Editing a nanobody against an AbrB/MazE/SpoVT family protein

The target is an AbrB/MazE/SpoVT family DNA-binding domain-containing protein from Oceanobacillus: MKCETITLPNKRDQLTNTGIICKLNKRMTITIPKKIRKRLSLMAGDEVAISMIAKSNELIIRKVIEDTLDNKMIINEKGAIRIPIELRRFLSLENGDLFLLNLKDHGPFISLKKLSK

The starting nanobody, numbered sequentially along its chain: EVQLVESGGGLVQAGGSLRLFCAASGFTVSKNIMAWLRQAPGKRREWVALIEPSGKTHYADSVKDRFTISRDNAKNTVSLQMNSLKPEDTAIYFCARGRINEDALWGQGTQVTVSS

Co-folded model of the target and the binder:
């Protein structure tokens, strides 16, 4: 998978479902696939910001470039990111939960949409 | 070799129904996460329905209560029953096998056109 140049579009964000499924493991981490990490320019040790959209059961993950009030986590050498406890509580996350991975067309983030129970 | 082939698409009047089929070869449908996705002209690909190996199903809000995903283990197929069709449902529909943290396997898609 080649890294694509991302051009900033008009003011609307559009998300594309990738067909990739992520799973919350027993350590409450989600692994971001390597090709997605390359798209986001994420390396082991980088900070990622994690926020949520409760209405749609989504986690929003992006690389931290500037200061933010969002929860910040470190991506490890295997590409795993631990989900903050407050987000786990709010979305009632459990080991084994599945997420549909969506890409922002021209932005530096991904969306993980939790499949409901 | 692993393959997914969609069929059953066509032209249908608004308010009508259509049933899509997805034939799988090279793997067992019931042991895999299977999904339907769609892409309308000028739009990004979106998820429609998903069935887990356990049989649990999930639907996008836009199709909930109108569409039903199911599988036939004897025929190794996945189906999408689409009722109360709207012009907004016009799209190419793709069958997919999902795998954790990996690219999905895709079919070539089948066109569904809903006319008013």
């Amino acid at each position: 998978m080649k890294c694509e140049t991302i051009t900033l579009p008009n003011k609307r964000d559009q998300l594309t479902n990738t067909g990739i499924i992520c799973k919350l493991n027993k350590r409450m981490t989600i692994t971001i696939p390597k090709k997605i990490r390359k798209r986001l320019s994420l390396m082991a040790g980088d900070e990622v910001a994690i926020s949520m959209i409760a209405k749609s059961n989504e986690l929003i993950i992006r690389k931290v470039i500037e200061d933010t009030l969002d929860n910040k986590m470190i991506i490890n050498e295997k590409g795993a990111i631990r989900i903050p406890i407050e987000l786990r509580r709010f979305l009632s996350l459990e080991n084994g939960d599945l997420f549909l991975l969506n890409l922002k067309d021209h932005g530096p983030f991904i969306s993980l949409k939790k499949l409901s129970k | 070799e692993v393959q997914l082939v969609e069929s059953g698409g066509g032209l249908v009047q608004a308010g009508g129904s259509l049933r899509l089929f997805c034939a799988a070869s090279g793997f067992t449908v019931s042991k895999n996460i299977m999904a339907w996705l769609r892409q309308a002209p000028g739009k990004r690909r979106e998820w429609v329905a998903l069935i887990e190996p356990s049989g649990k199903t999930h639907y996008a809000d836009s199709v909930k209560d109108r569409f039903t995903i199911s599988r036939d283990n004897a025929k190794n197929t996945v189906s999408l029953q689409m009722n109360s069709l709207k012009p907004e449902d016009t799209a190419i529909y793709f069958c997919a096998r999902g795998r954790i943290n990996e690219d999905a396997l895709w079919g070539q898609g089948t066109q569904v056109t809903v006319s008013s």

All structures and binding outcomes here are computed predictions, and none has been measured.

Problem. In round 1, how does the binder fare with isoleucine in place of His58 (CDR2) and leucine in place of Arg99 (CDR3)?

Solution. The predicted loss is large. His58 originally rests against target Leu115 and hydrogen-bonds to the Ser116 backbone, while Arg99 only grazes target Ile21. The variant cannot be placed reliably, so contacts offer no explanation. The starting design stays.

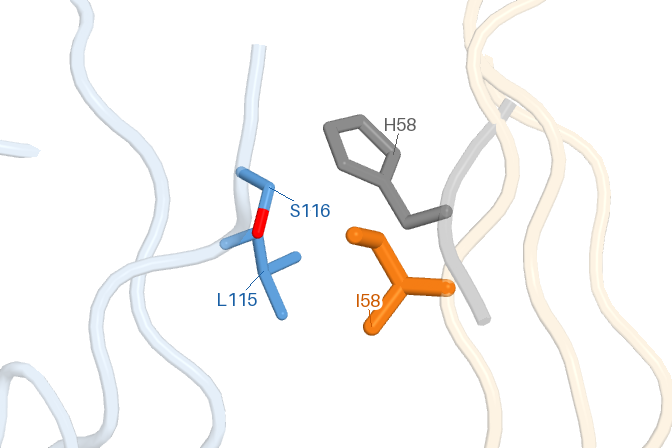
Isoleucine replaces His58 near target Leu115 and Ser116, with old side chains gray, new ones orange and target residues blue. Each close-up shows one of several predicted models, with close polar atoms joined by dashes; a bond that most other predictions lack is treated as absent in the text.

Problem. What follows from valine in place of Thr57, tyrosine in place of His58 and proline in place of Ala104 (CDR3)?

Solution. This round is predicted to be beneficial, and all three edits carry forward. Tyr58 trades the hydrogen bond for packing along target Leu115, Ser116 and Lys117. Pro104 meets target Gly19 as alanine did, perhaps stiffening CDR3. Position 57 makes no lasting contact either way. No edit can take sole credit.

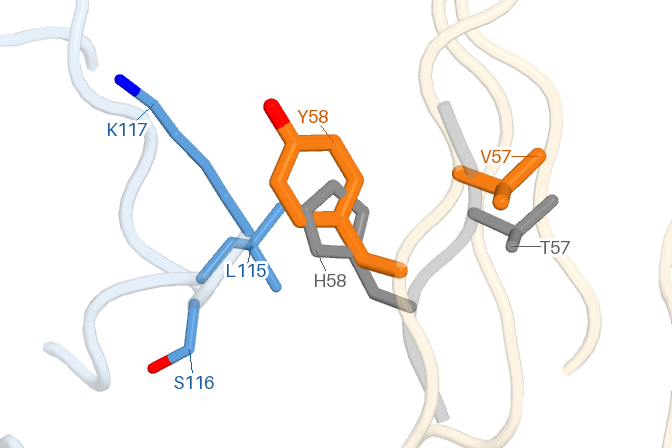
Tyr58 and Val57 appear with target Leu115, Ser116 and Lys117.

Problem. How about valine in place of Ile33 (CDR1) and proline in place of Asp103 (CDR3)?

Solution. A much weaker binder is expected. The shorter valine no longer reaches target Ile21, and proline gives up the salt bridge to target Lys35, merely brushing Ile20. Framework Trp47 and Trp106 also lose packing, and new contacts elsewhere apparently fail to compensate.

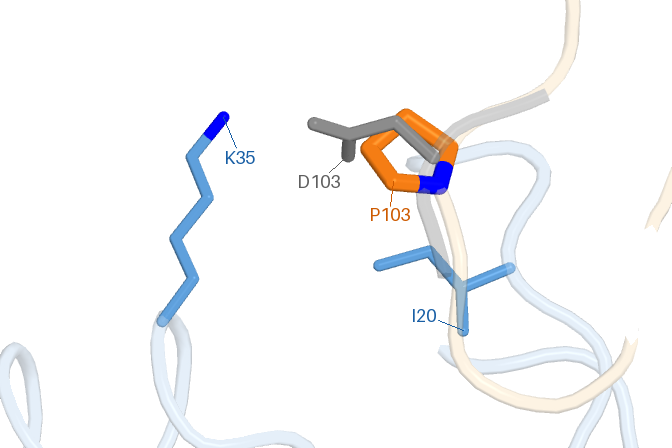
The Pro103 edit appears with target Ile20 and Lys35.

Problem. What happens with histidine in place of Tyr58 and serine in place of Pro104?

Solution. The variant is far inferior by the score. His58 recovers its bond to the target Ser116 backbone but covers less of that loop. Ser104 adds hydrogen bonds to target Gly19, while binder Trp106 loses contact there. The two rings' packing and rigidity may matter more than extra hydrogen bonds.

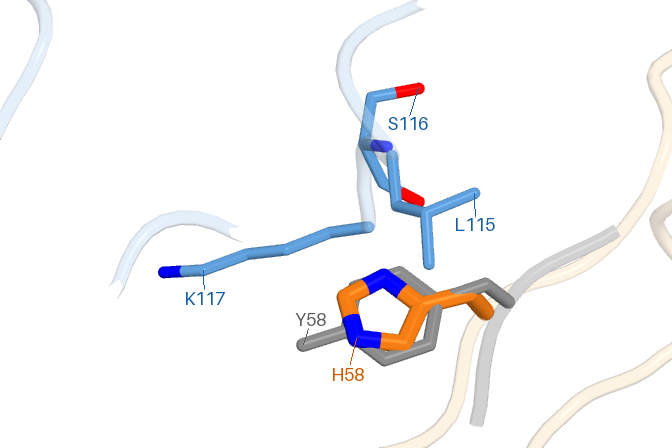
The His58 edit appears with target Leu115, Ser116 and Lys117.

Problem. What comes of arginine in place of Tyr58 and serine in place of Asn101 (CDR3)?

Solution. These edits are predicted to be very harmful. Arg58 touches target Leu98 and bonds to the Leu115 backbone, abandoning tyrosine's broad packing, a plausible cost. Ser101 keeps the main-chain hydrogen bond to target Ile21 and adds contacts with Thr31 and Pro33.

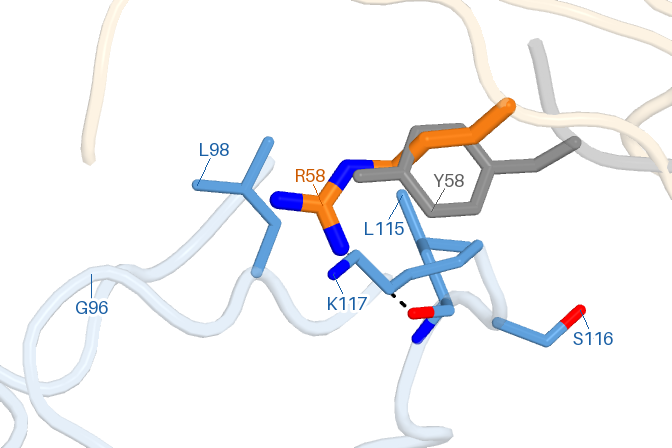
The Arg58 edit appears with target Leu98 and Leu115 through Lys117.

Problem. How does the design respond to valine in place of Asn101 and glutamate in place of Asp103?

Solution. A large predicted loss follows. Val101 retains the backbone bond to target Ile21 and leans on Thr31 and Pro33. Glu103 keeps the negative charge but only skims target Ile20 and Lys35. The salt bridge is gone, suggesting that it depends on side-chain length as well as charge.

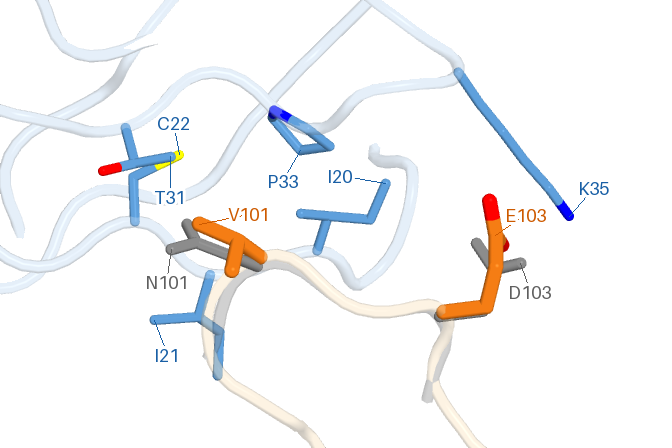
Val101 and Glu103 appear with target Ile21, Thr31, Pro33 and Lys35.

Problem. What about methionine in place of Ile33, tyrosine in place of Asn101 and methionine in place of Glu102 (CDR3)?

Solution. The combination is predicted to be strongly deleterious. Met33 still contacts target Ile21, Tyr101 keeps the backbone bond and adds packing on target Thr31 and Pro33, and position 102 stays peripheral. Binder Tyr58 exchanges target Ser116 for Leu98. These modest changes do not explain the drop.

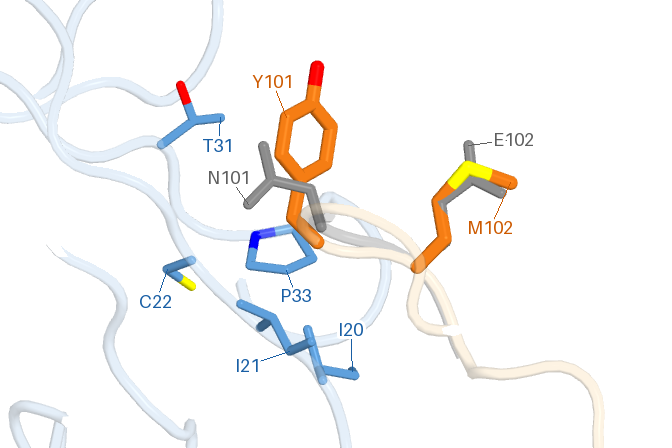
Tyr101 and Met102 appear with target Ile20, Ile21, Thr31 and Pro33.

Problem. What is the effect of leucine in place of Glu52 (CDR2) and methionine in place of Gly98 (CDR3)?

Solution. A stronger binder is expected, and both edits join the best design so far. Leu52 contacts target Leu98 as glutamate did, but offers it a nonpolar partner. Where glycine hardly reached target Ile21, Met98 covers Gly19 and Ile21, plausibly filling a gap. Framework Lys64 also gains a hydrogen bond to the target Lys117 backbone.

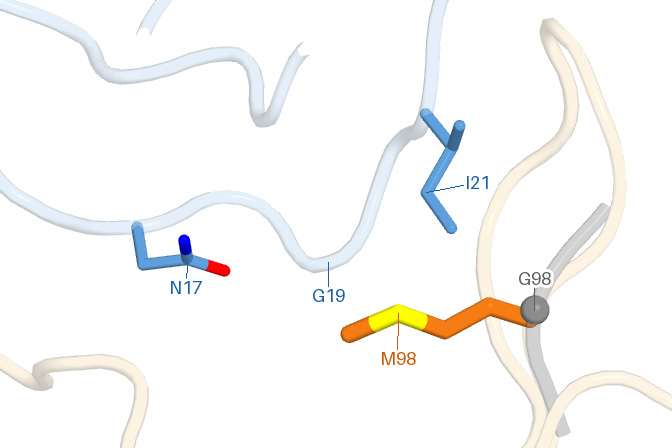
The Met98 edit appears with target Asn17, Gly19 and Ile21.

Problem. How does the binder do with leucine in place of Met98 and alanine in place of Pro104?

Solution. By the score, it is far inferior. Leu98 still meets target Gly19 and Ile21, and Ala104 still meets Gly19, though binder Lys64 loses its hydrogen bond. The contacts explain little; methionine's pliability or proline's rigidity may be missed.

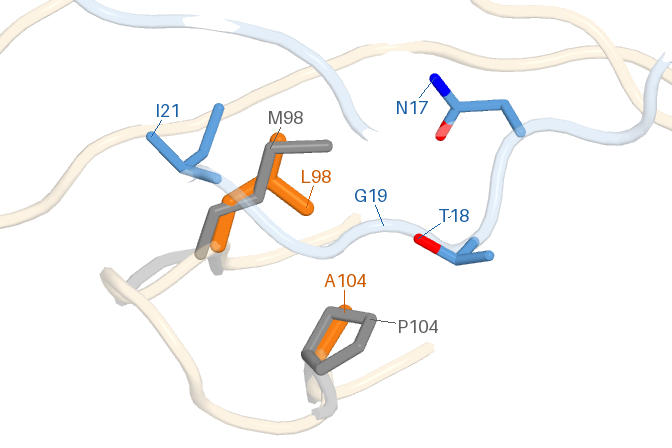
Leu98 and Ala104 appear with target Gly19 and Ile21.

Problem. What if leucine in place of Met98 comes with glutamate in place of Asp103?

Solution. This is a predicted loss, though milder than the previous round's. Leu98 keeps methionine's partners, Glu103 again fails to bridge to target Lys35, and binder Ile33 loses target Ile21. Even conservative edits can apparently disturb the fit.

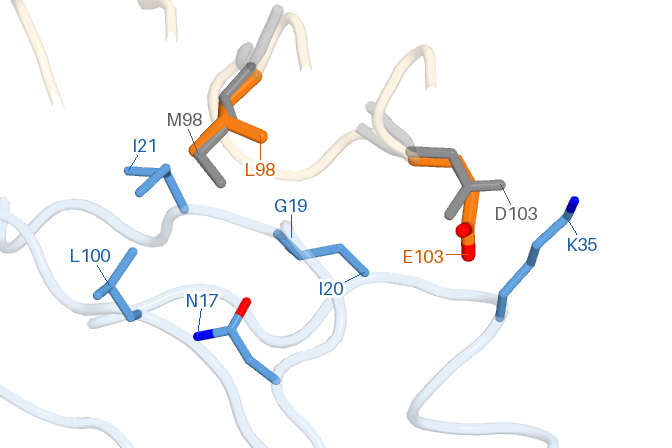
Leu98 and Glu103 appear with target Gly19, Ile21 and Lys35.

Problem. What results from glutamate in place of Lys56 (CDR2) and tyrosine in place of Asp103?

Solution. The pair is predicted to be neutral and is not adopted. Glu56 keeps lysine's packing on target Lys117 and adds a salt bridge. Tyr103 gives up the bridge to target Lys35 but lies against that residue and Ile20. Either the edits offset each other or aromatic packing substitutes adequately.

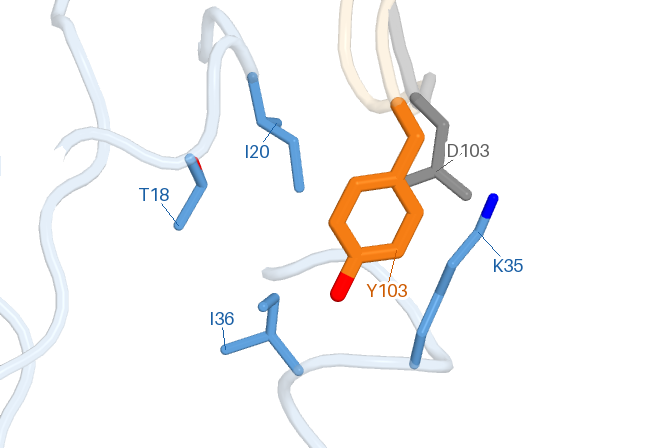
The Tyr103 edit appears with target Ile20 and Lys35.

Problem. How do phenylalanine in place of Leu52, threonine in place of Asp103 and lysine in place of Pro104 fare?

Solution. Together they bring a large predicted loss. The old residues engage target Leu98, Lys35 and Gly19 respectively, but the variant has no dependable binding arrangement. Removing an acid and adding a base near target Lys35 could contribute, though contacts cannot confirm it.

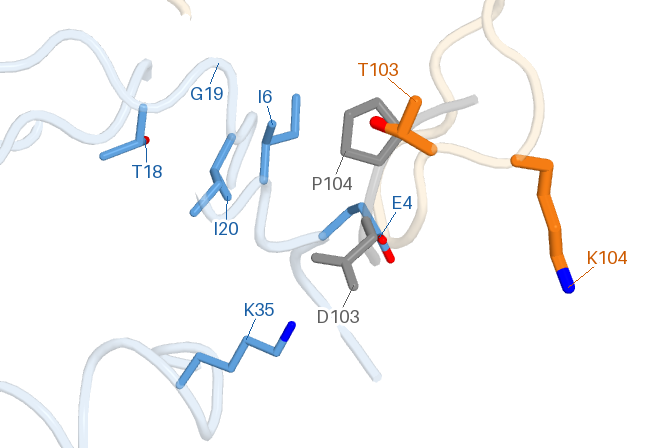
Thr103 and Lys104 appear with target Gly19, Ile20 and Lys35.

Problem. What happens to CDR3 with asparagine in place of Ile100 and tyrosine in place of Pro104?

Solution. The edits are predicted to be highly harmful. Ile100 packs against target Ile21 and Lys23, and Pro104 against Gly19; afterwards, the binder's placement is uncertain. Polar asparagine may suit that greasy contact poorly, and tyrosine may crowd the target's loop.

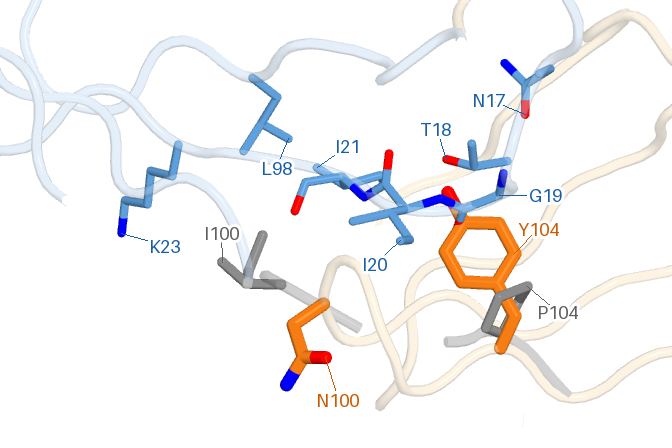
Tyr104 and Asn100 are laid onto the earlier design's pose, with target Gly19, Ile21 and Lys23.

Problem. Within CDR2, what follows from phenylalanine in place of Leu50, glycine in place of Val57 and serine in place of Tyr58?

Solution. The result is expected to be a far weaker binder. Phe50 keeps contact with target Leu115, and Gly57 just brushes Lys117. Ser58 swaps tyrosine's packing for a bond to the target Ser116 backbone. Framework Leu37 and Arg45 lose contacts with target Asn17, suggesting that the disturbance spreads.

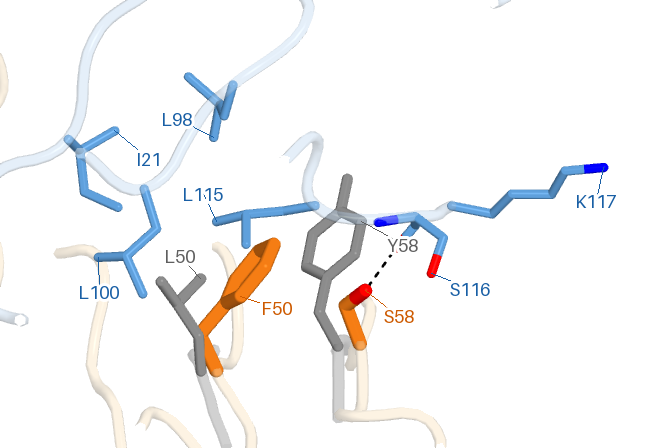
Ser58 and Phe50 appear with target Leu115, Ser116 and Lys117.

Problem. What about histidine in place of Lys56 and lysine in place of Asp103?

Solution. This round is predicted to be deleterious. His56 lets go of target Lys117. Lys103 turns the salt bridge with target Lys35 into a meeting of positive charges, which probably repel.

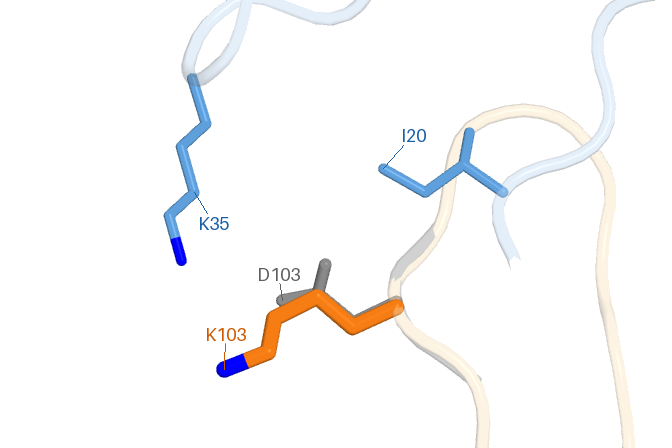
The Lys103 edit appears with target Ile20 and Lys35.

Problem. How does the design fare with glycine in place of Lys56 and arginine in place of Glu102?

Solution. A predicted gain results, and both edits are kept. Gly56 scarcely touches target Lys117, Arg102 only grazes target Gly19 and Ile20 as glutamate did, and binder Ile100 loses target Ile21. Contacts do not account for the gain, although removing a positive charge beside Lys117 might contribute.

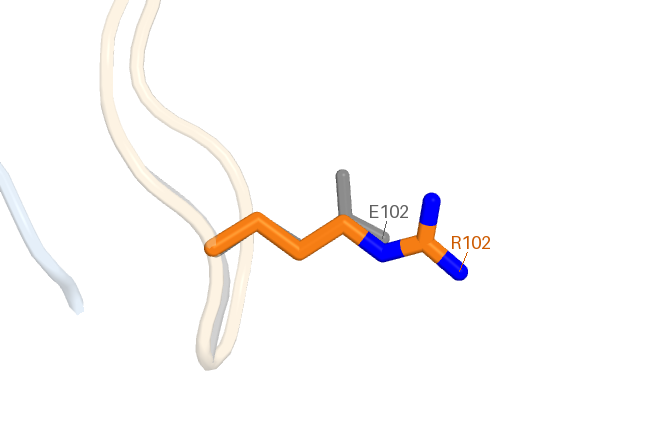
The Arg102 edit is shown, with no target residue close enough to draw.

Problem. What comes of aspartate in place of Gly56, tryptophan in place of Asn101 and serine in place of Pro104?

Solution. The variant scores as greatly inferior. Asp56 forms a salt bridge with target Lys117, Trp101 extends its packing beyond target Pro33 to Cys22, Lys23 and Thr31, and Ser104 bonds to the target Gly19 backbone. Binder Arg44 loses a hydrogen bond to target Thr16. The mostly richer contacts leave the result unexplained; losing proline's rigidity is one possibility.

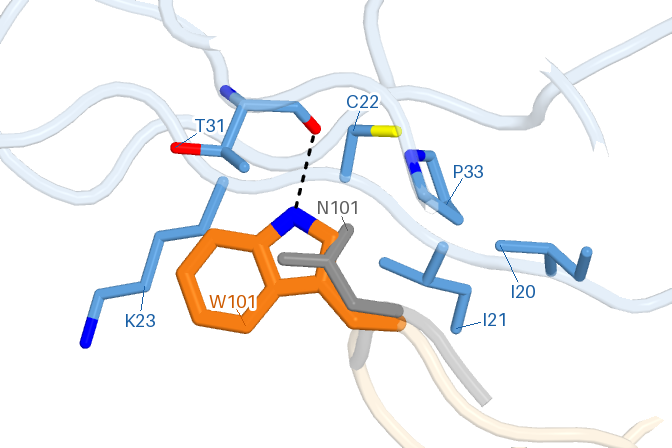
The Trp101 edit appears with target Cys22, Lys23, Thr31 and Pro33.

Problem. What is the effect of glutamine in place of Tyr58 and arginine in place of Asp103?

Solution. The predicted loss is severe. Gln58 retains only target Leu115, and Arg103 sets a positive charge beside target Lys35 where the salt bridge was. The binder shifts, with Leu37 and Arg45 losing contacts to target Asn17. Reduced packing and repulsion may both contribute.

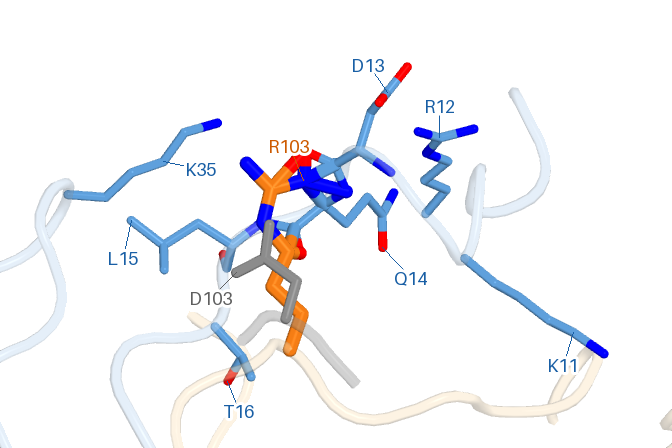
The Arg103 edit appears with target Lys35, Leu15 and Thr16.

The best design overall comes from round 16. It carries Leu52, Gly56, Val57, Tyr58, Met98, Arg102 and Pro104, has a confidently modelled interface, and is far superior to the start by the score: EVQLVESGGGLVQAGGSLRLFCAASGFTVSKNIMAWLRQAPGKRREWVALILPSGGVYYADSVKDRFTISRDNAKNTVSLQMNSLKPEDTAIYFCARMRINRDPLWGQGTQVTVSS

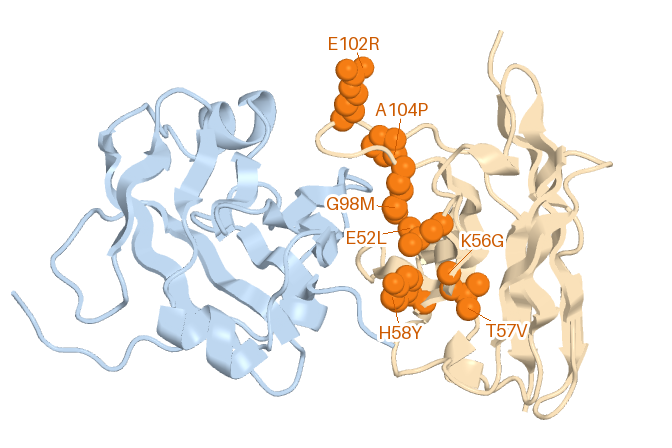
The final complex shows the target in pale blue, the binder in pale orange and the changed side chains as orange spheres.

Since edits always came in groups, preferences at single positions are inferences. The predictions favor tyrosine at binder position 58, lying along target Leu115 through Lys117, with Trp47 and Leu50 also against Leu115. Around target Gly19, Ile21 and Lys23 they favor nonpolar side chains: Ile33, Met98, Ile100 and Pro104. Binder Asn101 holds the target Ile21 backbone, and Asp103 pairs with target Lys35, although tyrosine there is tolerated alongside Glu56. The unedited framework residues Leu37, Arg44 and Arg45 grip target Gln14 through Asn17, with Arg44 also bridging to target Asp105.

The predictions disfavor positive charge or glutamate at binder position 103, and every tested replacement of Tyr58, Asn101 or Pro104 belongs to a variant with a large predicted loss. Extra hydrogen bonds or contacts are not enough to rescue those variants.